# Changes to a nanobody against an OmpA-like domain-containing protein

Target, an OmpA-like domain-containing protein from Acetobacteraceae: MRRLSLLLGLGLLTGCASGHPGKYVVFFTENSTQLDTPAQTVITQAAQRAVSSHANVRVEGYASASHDLSSDELLAIDRAKVVARQLVVDGVDTSRIHQQPRGPMNNESGALASRRVEIEVGGH

Starting nanobody, numbered sequentially along the chain: QLQLVESGGGLVQAGGSLRLSCTASGSTYFMGWFRQGPGKEREFVAYILRSGGTPYYADSVKGRFTISRDNAKNTLYLQMNSLKSEDTAVYYCAALPTPSSTDFVWGKGTRVTVSS

Predicted starting complex, target first:
């Protein structure tokens, strides 16, 4: 007999999740701060973990380096802000959210990977 | 140093299926698939963390693609169903070795061509 009853909602893994640090990644399109549906789903999961574990949340914003480093730096900051705001909407206390813009990255082969925000739950 | 090797690309008719694999030379925390279509920038496809949990998909592939990983084999998979011509791309495996890593390690890619 399968133990589907042990998978209450998101199953044993979510119901038995401990205080292990979690990292969540949200990707953006070029020059954008918009959160699409997959991004919102990721943020909701991070928020649920942060609320249930009473953990601090670190939000780290990135952008691709270009010829206008001031604009790139602002984009990294703005992406972190948008994600942090969505975490608050999803129930995370503002006092637990710490934004750390990581700034633009110098890697043309990694330009898409540099268009991201990382959310760390429980790291410090 | 971590190395990633993709395989499983090829030519397939629209509506068909392919399964991509990516083998890492060591443990990874984040593993994901990205793709670059002709004349386009590389774009996110899907990712999954070592700890498991819910995988995440770009809207364009959700419901058609399934990402999974085998931690014992250090291998990432992408099952691609209901393929469309828009899925034609070089597919790249990417990984972060640890939760504190900031720079992705990339594979060399595997080409997928979807013909009508």
């Amino acid at each position: 007999m399968r133990r589907l009853s042990l998978l209450l909602g998101l199953g044993l893994l979510t119901g038995c999740a401990s205080g292990h640090p979690g990292k969540y990644v949200v990707f953006f399109t070029e020059n954008s701060t918009q959160l699409d549906t997959p991004a919102q789903t990721v943020i909701t999961q991070a928020a649920q973990r942060a609320v249930s574990s009473h953990a601090n949340v670190r939000v780290e914003g990135y952008a691709s380096a270009s010829h206008d480093l001031s604009s790139d730096e602002l984009l990294a900051i703005d992406r972190a802000k948008v994600v942090a705001r969505q975490l608050v909407v999803d129930g995370v206390d503002t006092s637990r959210i710490h934004q750390q813009p990581r700034g633009p990255m110098n890697n043309e082969s990694g330009a898409l990977a540099s268009r991201r925000v990382e959310i760390e739950v429980g790291g410090h | 140093q971590l190395q990633l090797v993709e395989s499983g690309g090829g030519l397939v008719q629209a509506g068909g299926s392919l399964r991509l694999s990516c083998t890492a030379s060591g443990s990874t925390y984040f593993m994901g698939w990205f793709r670059q279509g002709p004349g386009k920038e590389r774009e996110f496809v899907a990712y999954i963390l070592r700890s498991g949990g819910t995988p995440y998909y770009a809207d364009s592939v959700k419901g058609r693609f399934t990402i999974s990983r085998d931690n014992a084999k250090n291998t990432l998979y992408l099952q691609m169903n209901s393929l469309k011509s828009e899925d034609t791309a070089v597919y790249y495996c990417a990984a972060l070795p640890t939760p504190s890593s900031t720079d992705f390690v990339w594979g060399k890619g595997t080409r997928v061509t979807v013909s009508s």

All structures and outcomes described here are computed predictions, plausible but untested by experiment.

## Step 1: Y47->W

With Y47->W, the binder is predicted to bind more weakly than its parent, the best design so far. Tryptophan enlarges the aromatic ring and removes the hydroxyl, but neither design can be placed reliably on the target, so contacts cannot explain the loss. Y47 stays.

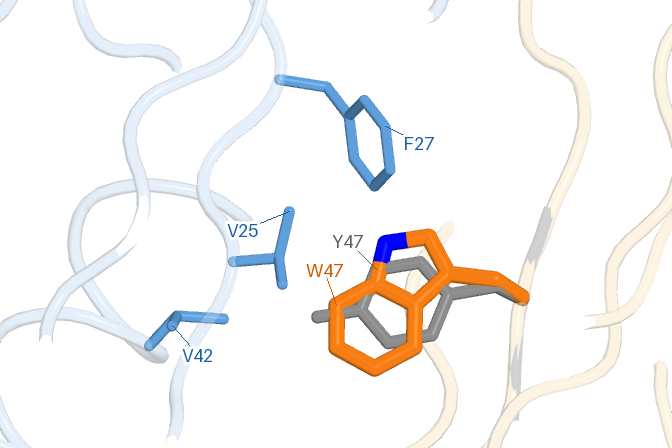
Y47->W near target V25, F27 and V42, with the parent overlaid on the new pose (old side chain gray, new orange, target residues blue). Here and below, any dashes link polar atoms that lie close in one sampled model; the text follows the consensus of the predictions, so the two can differ.

## Step 2: P99->R and T102->S

Together, P99->R and T102->S come out behind in the prediction. A rigid proline becomes a flexible cation, and threonine loses a methyl group. With the binding geometry uncertain, neither change can be singled out, and both are dropped.

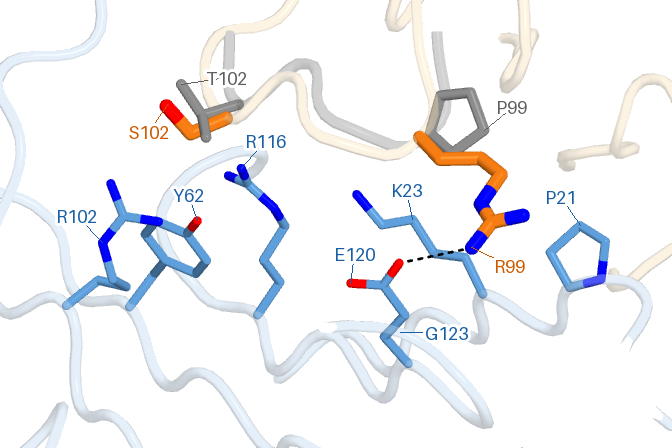
P99->R and T102->S, with target residues including K23, Y62, R102 and R116.

## Step 3: T54->E

T54->E leaves predicted affinity about the same. The longer, negatively charged side chain does not settle the binder into a definite position, and the parent keeps T54.

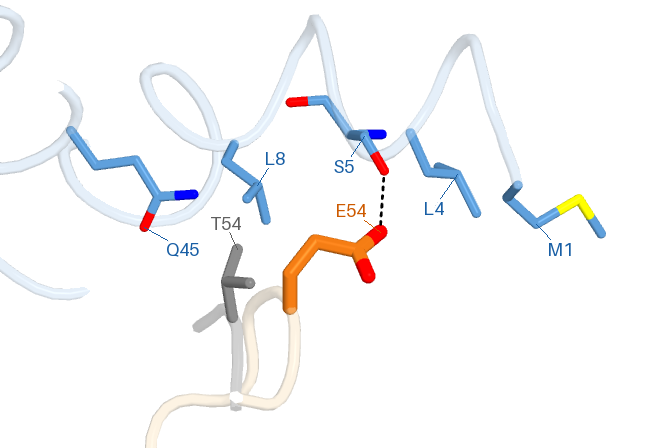
T54->E with target M1, L4, S5, L8 and Q45.

## Step 4: Y47->F

Y47->F is computed to be unfavorable and is discarded. Phenylalanine, like tryptophan, lacks the tyrosine hydroxyl. That group may therefore matter, although these uncertain complexes identify no partner for it.

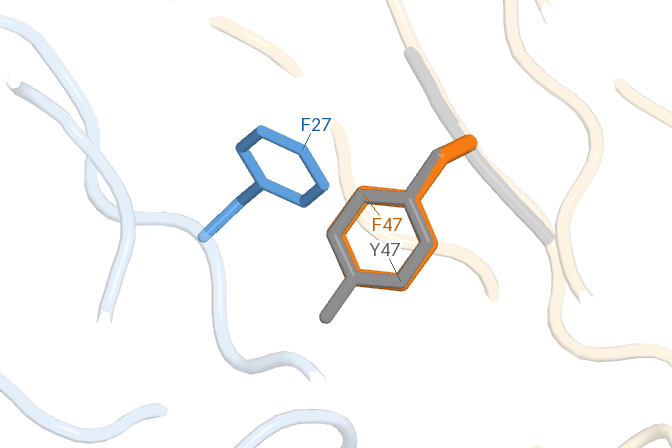
Y47->F beside target F27, with the parent overlaid on the new pose.

## Step 5: D103->W

Predicted affinity decreases with D103->W. A small acid gives way to a bulky aromatic ring, but there are no dependable contacts to interpret. D103 is retained.

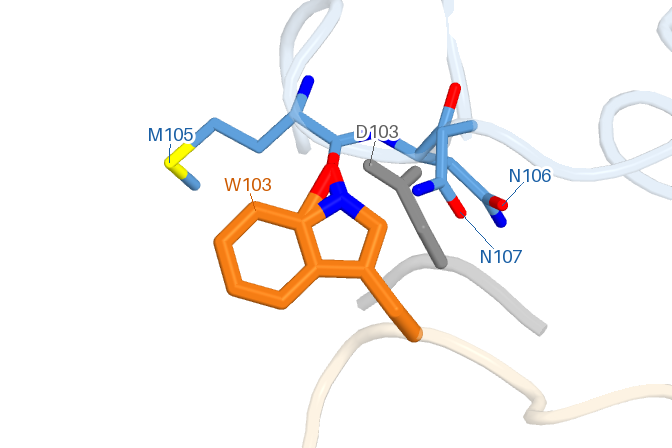
D103->W with target M105, N106 and N107.

## Step 6: S101->K and T102->D

The variant carrying S101->K and T102->D is predicted to bind more weakly. Opposite charges replace two small polar side chains in the binder's third variable loop. Its placement remains unresolved, and neither change is kept.

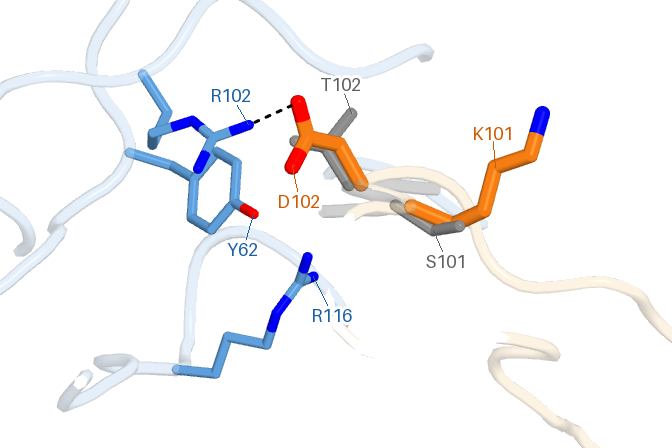
S101->K and T102->D with target Y62, R102 and R116.

## Step 7: P99->R

On its own, P99->R comes out behind in the prediction, so it could account for the loss in step 2. Proline may usefully restrict the loop's shape, though no reliable contacts support this inference. P99 stays.

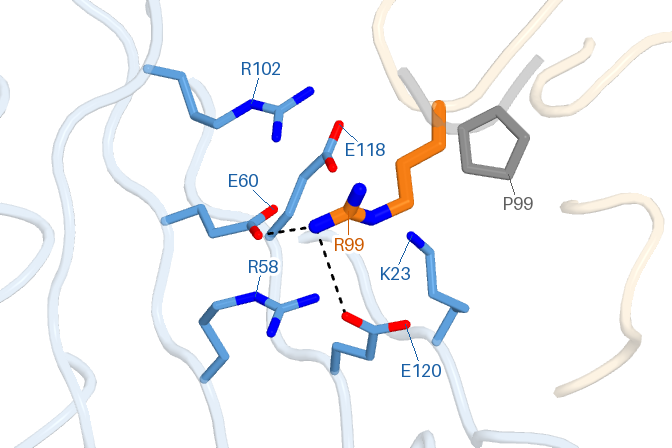
P99->R near target K23, E60, R102 and E118, with the parent overlaid on the new pose.

## Step 8: L49->Q and T102->F

Combining L49->Q with T102->F is computed to be unfavorable. One position becomes polar and the other aromatic, and the modelled complex is too uncertain to separate their effects. Both are set aside.

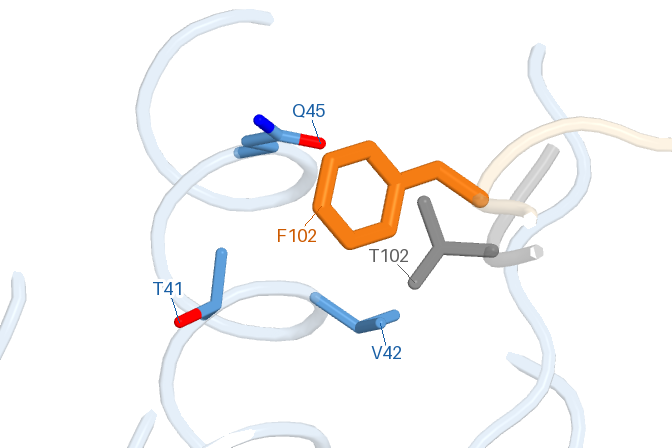
T102->F near target T41, V42 and Q45, with the parent overlaid on the new pose.

## Step 9: Y56->Q and F104->S

Y56->Q and F104->S together decrease predicted affinity. Removing two aromatic rings may sacrifice useful packing surface, but neither complex is defined well enough to show this. The starting design remains the parent.

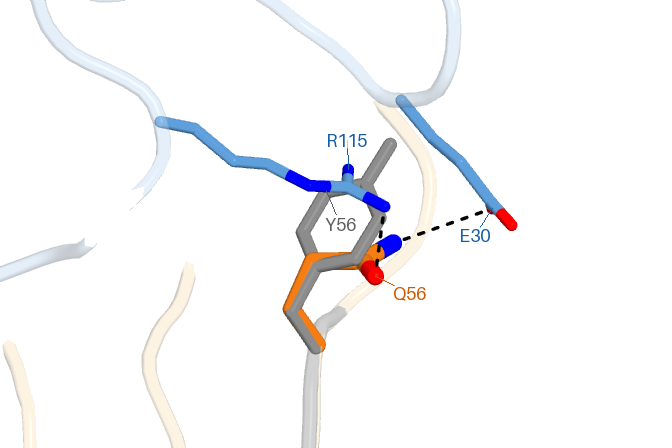
Y56->Q near target E30 and R115, with the parent overlaid on the new pose.

## Step 10: Y29->D and G52->Q

With Y29->D and G52->Q, the binder is predicted to bind more tightly. It now takes up a well-defined position, in which binder D29 forms a salt bridge with target K23 and binder Q52 hydrogen-bonds to the backbone of that same lysine.

Holding one residue by both its charged tip and its main chain plausibly fixes the binder against this target strand. The changes arrive together, so neither earns the credit alone. Both enter the new parent.

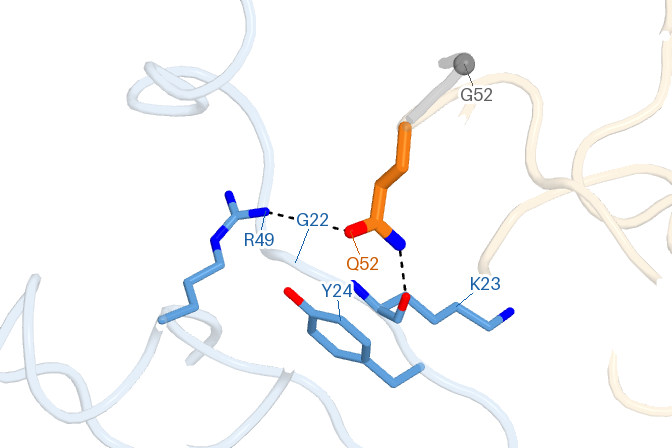
G52->Q near target G22, K23, Y24 and R49, with the parent overlaid on the new pose.

## Step 11: S51->L

S51->L comes out ahead in the prediction and is carried forward. Neither serine nor leucine touches the target consistently at this stage, so direct contacts do not explain the gain. An effect on the loop that presents binder Q52 is one possibility.

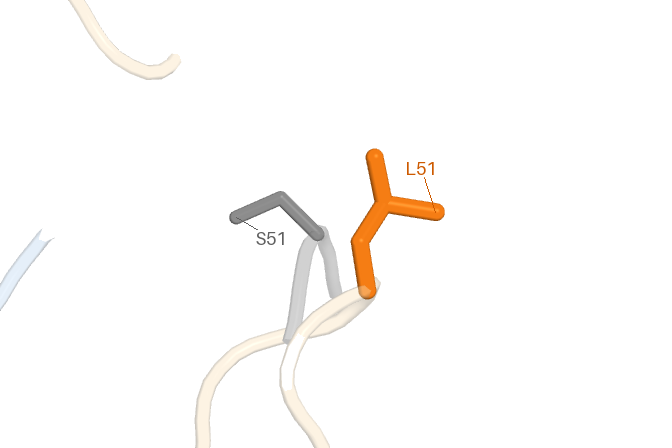
S51->L, with no target residue near enough to draw.

## Step 12: L49->I

Predicted affinity increases greatly with L49->I, which joins the parent. Both isomers rest against target K23, whose long hydrocarbon stem can accommodate a nonpolar neighbor. The unchanged partner does not explain so large a gain. Isoleucine branches closer to the backbone and may fit more snugly or steady the binder's own strand.

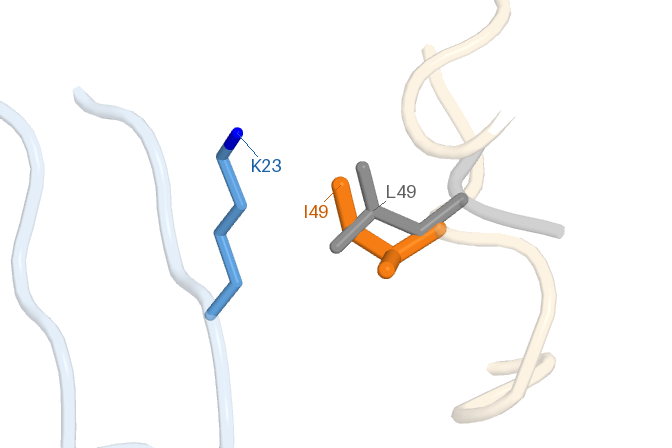
L49->I beside target K23.

## Step 13: Q52->D

The Q52->D variant is predicted to bind far more weakly. In the parent, Q52 lies against target G22 and K23 and hydrogen-bonds to the K23 backbone. Aspartate gives up these contacts and bonds to target Q45 instead.

The rearrangement spreads. Binder I49 moves from target K23 to Y24, and binder Y47 loses its packing against target F27. New packing by binder D29 on target K23 and binder Y56 on target T41 apparently fails to compensate. Aspartate is shorter than glutamine and has no side-chain hydrogen-bond donor, which probably prevents it from holding the same stretch of backbone. Q52 stays.

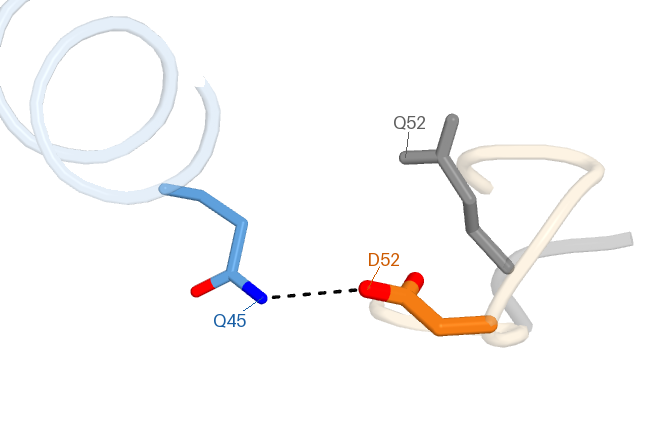
Q52->D near target Q45, with the parent overlaid on the new pose.

## Step 14: Q52->G and P99->S

The pair Q52->G and P99->S is computed to be strongly unfavorable, and the binder no longer has a dependable placement. Glycine removes the side chain that engages target G22 and K23. Binder P99 makes a backbone hydrogen bond to target K23, and serine could loosen the loop that positions it. Either change may contribute, and neither is adopted.

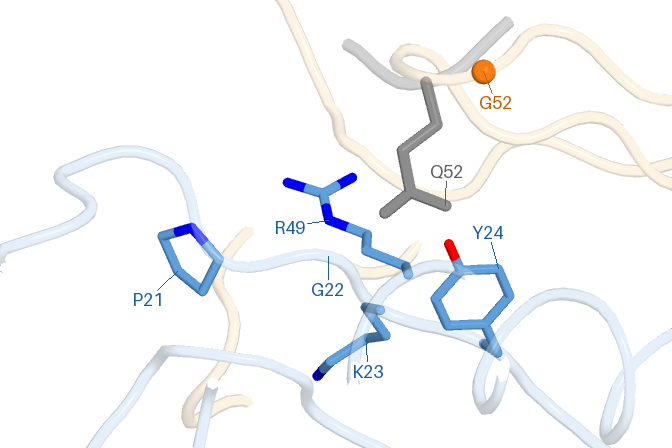
Q52->G with target P21, G22, K23, Y24 and R49.

## Step 15: D103->N

D103->N comes out about level in the prediction. Aspartate only grazes target M105 and N106, whereas its neutral counterpart settles against M105. The charge thus seems dispensable when size is preserved, unlike in the earlier change to tryptophan. The parent keeps D103.

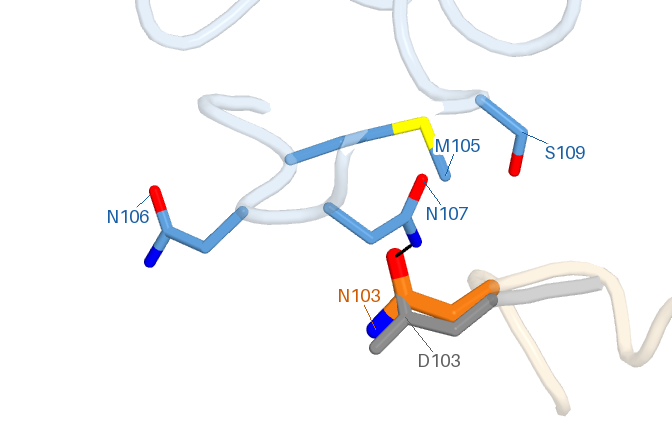
D103->N with target M105, N106, N107 and S109.

## Step 16: Y47->N and F104->L

Predicted affinity decreases sharply with Y47->N and F104->L. In the parent, binder Y47 hydrogen-bonds to the backbone of target V25 and packs against V25 and F27, while binder F104 meets target F27, A113 and R116. The variant cannot be positioned reliably and is discarded.

Asparagine lacks tyrosine's reach and leucine lacks phenylalanine's flat face, so the pair probably dismantles an aromatic cluster around target F27, although their shares are unknown. The bond to V25 also suggests why tryptophan and phenylalanine are poor replacements for Y47.

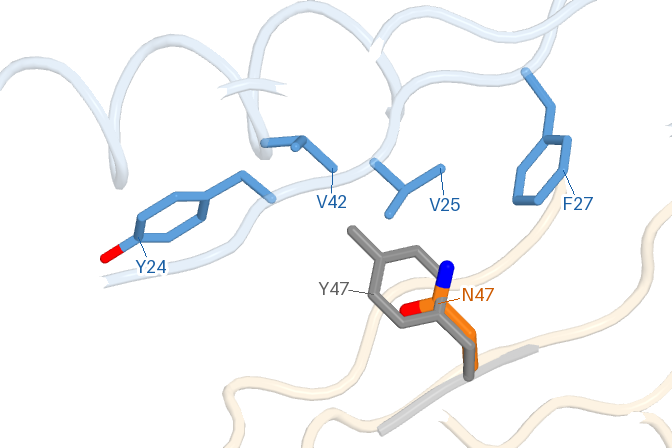
Y47->N near target Y24, V25, F27 and V42, with the variant overlaid on the parent's pose.

## Step 17: I49->V

I49->V is computed to be roughly neutral, and I49 stays. Valine preserves the packing against target K23 with one carbon fewer. Since valine matches isoleucine while leucine falls far behind it, branching at the beta carbon appears to matter more than volume.

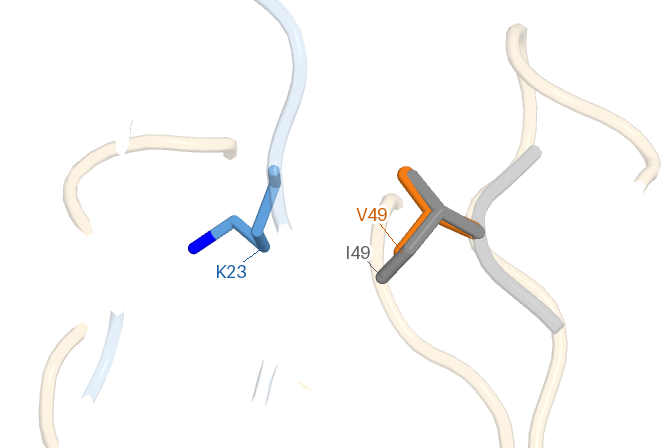
I49->V beside target K23.

## The resulting design and what the target favors

The best design in the prediction is the one from step 12. It carries Y29->D, L49->I, S51->L and G52->Q, has a confidently modelled interface, and is predicted to bind far more tightly than the start.

Final sequence: QLQLVESGGGLVQAGGSLRLSCTASGSTDFMGWFRQGPGKEREFVAYIIRLQGTPYYADSVKGRFTISRDNAKNTLYLQMNSLKSEDTAVYYCAALPTPSSTDFVWGKGTRVTVSS

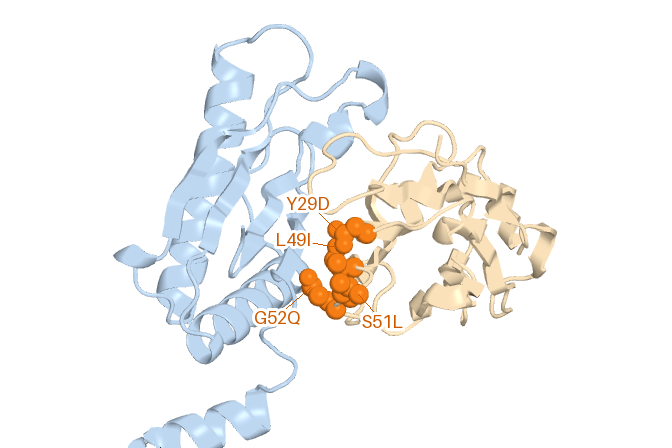
The whole final complex, with the target pale blue, the binder pale orange and side chains that differ from the start as orange spheres.

The predictions favor a binder that grips target K23 in several ways: an acid at position 29 for its charge, a beta-branched nonpolar residue at 49 for packing, glutamine at 52 for its backbone, and a main-chain hydrogen bond from P99. Leucine is preferred to serine at 51. It touches target H20 in the final complex, although its benefit appears before that contact does.

A second patch centers on target V25 and F27 and appears to favor aromatic side chains. Binder F30, F34, F44, Y47 and F104 all meet F27, with Y47 also bonding to the V25 backbone. Nearby, binder Y56 lies against target Y24, V42 and Q45, and binder E41 forms a salt bridge with target R115 despite sitting near the like-charged target E30.

The predictions tolerate valine at binder position 49 and asparagine at 103. They disfavor leucine at 49, aspartate at 52 and, at least in the starting design, arginine at 99, tryptophan at 103 and other aromatic rings at 47. Replacing Y56, T102 or F104 also warrants caution, though that evidence comes only from paired changes.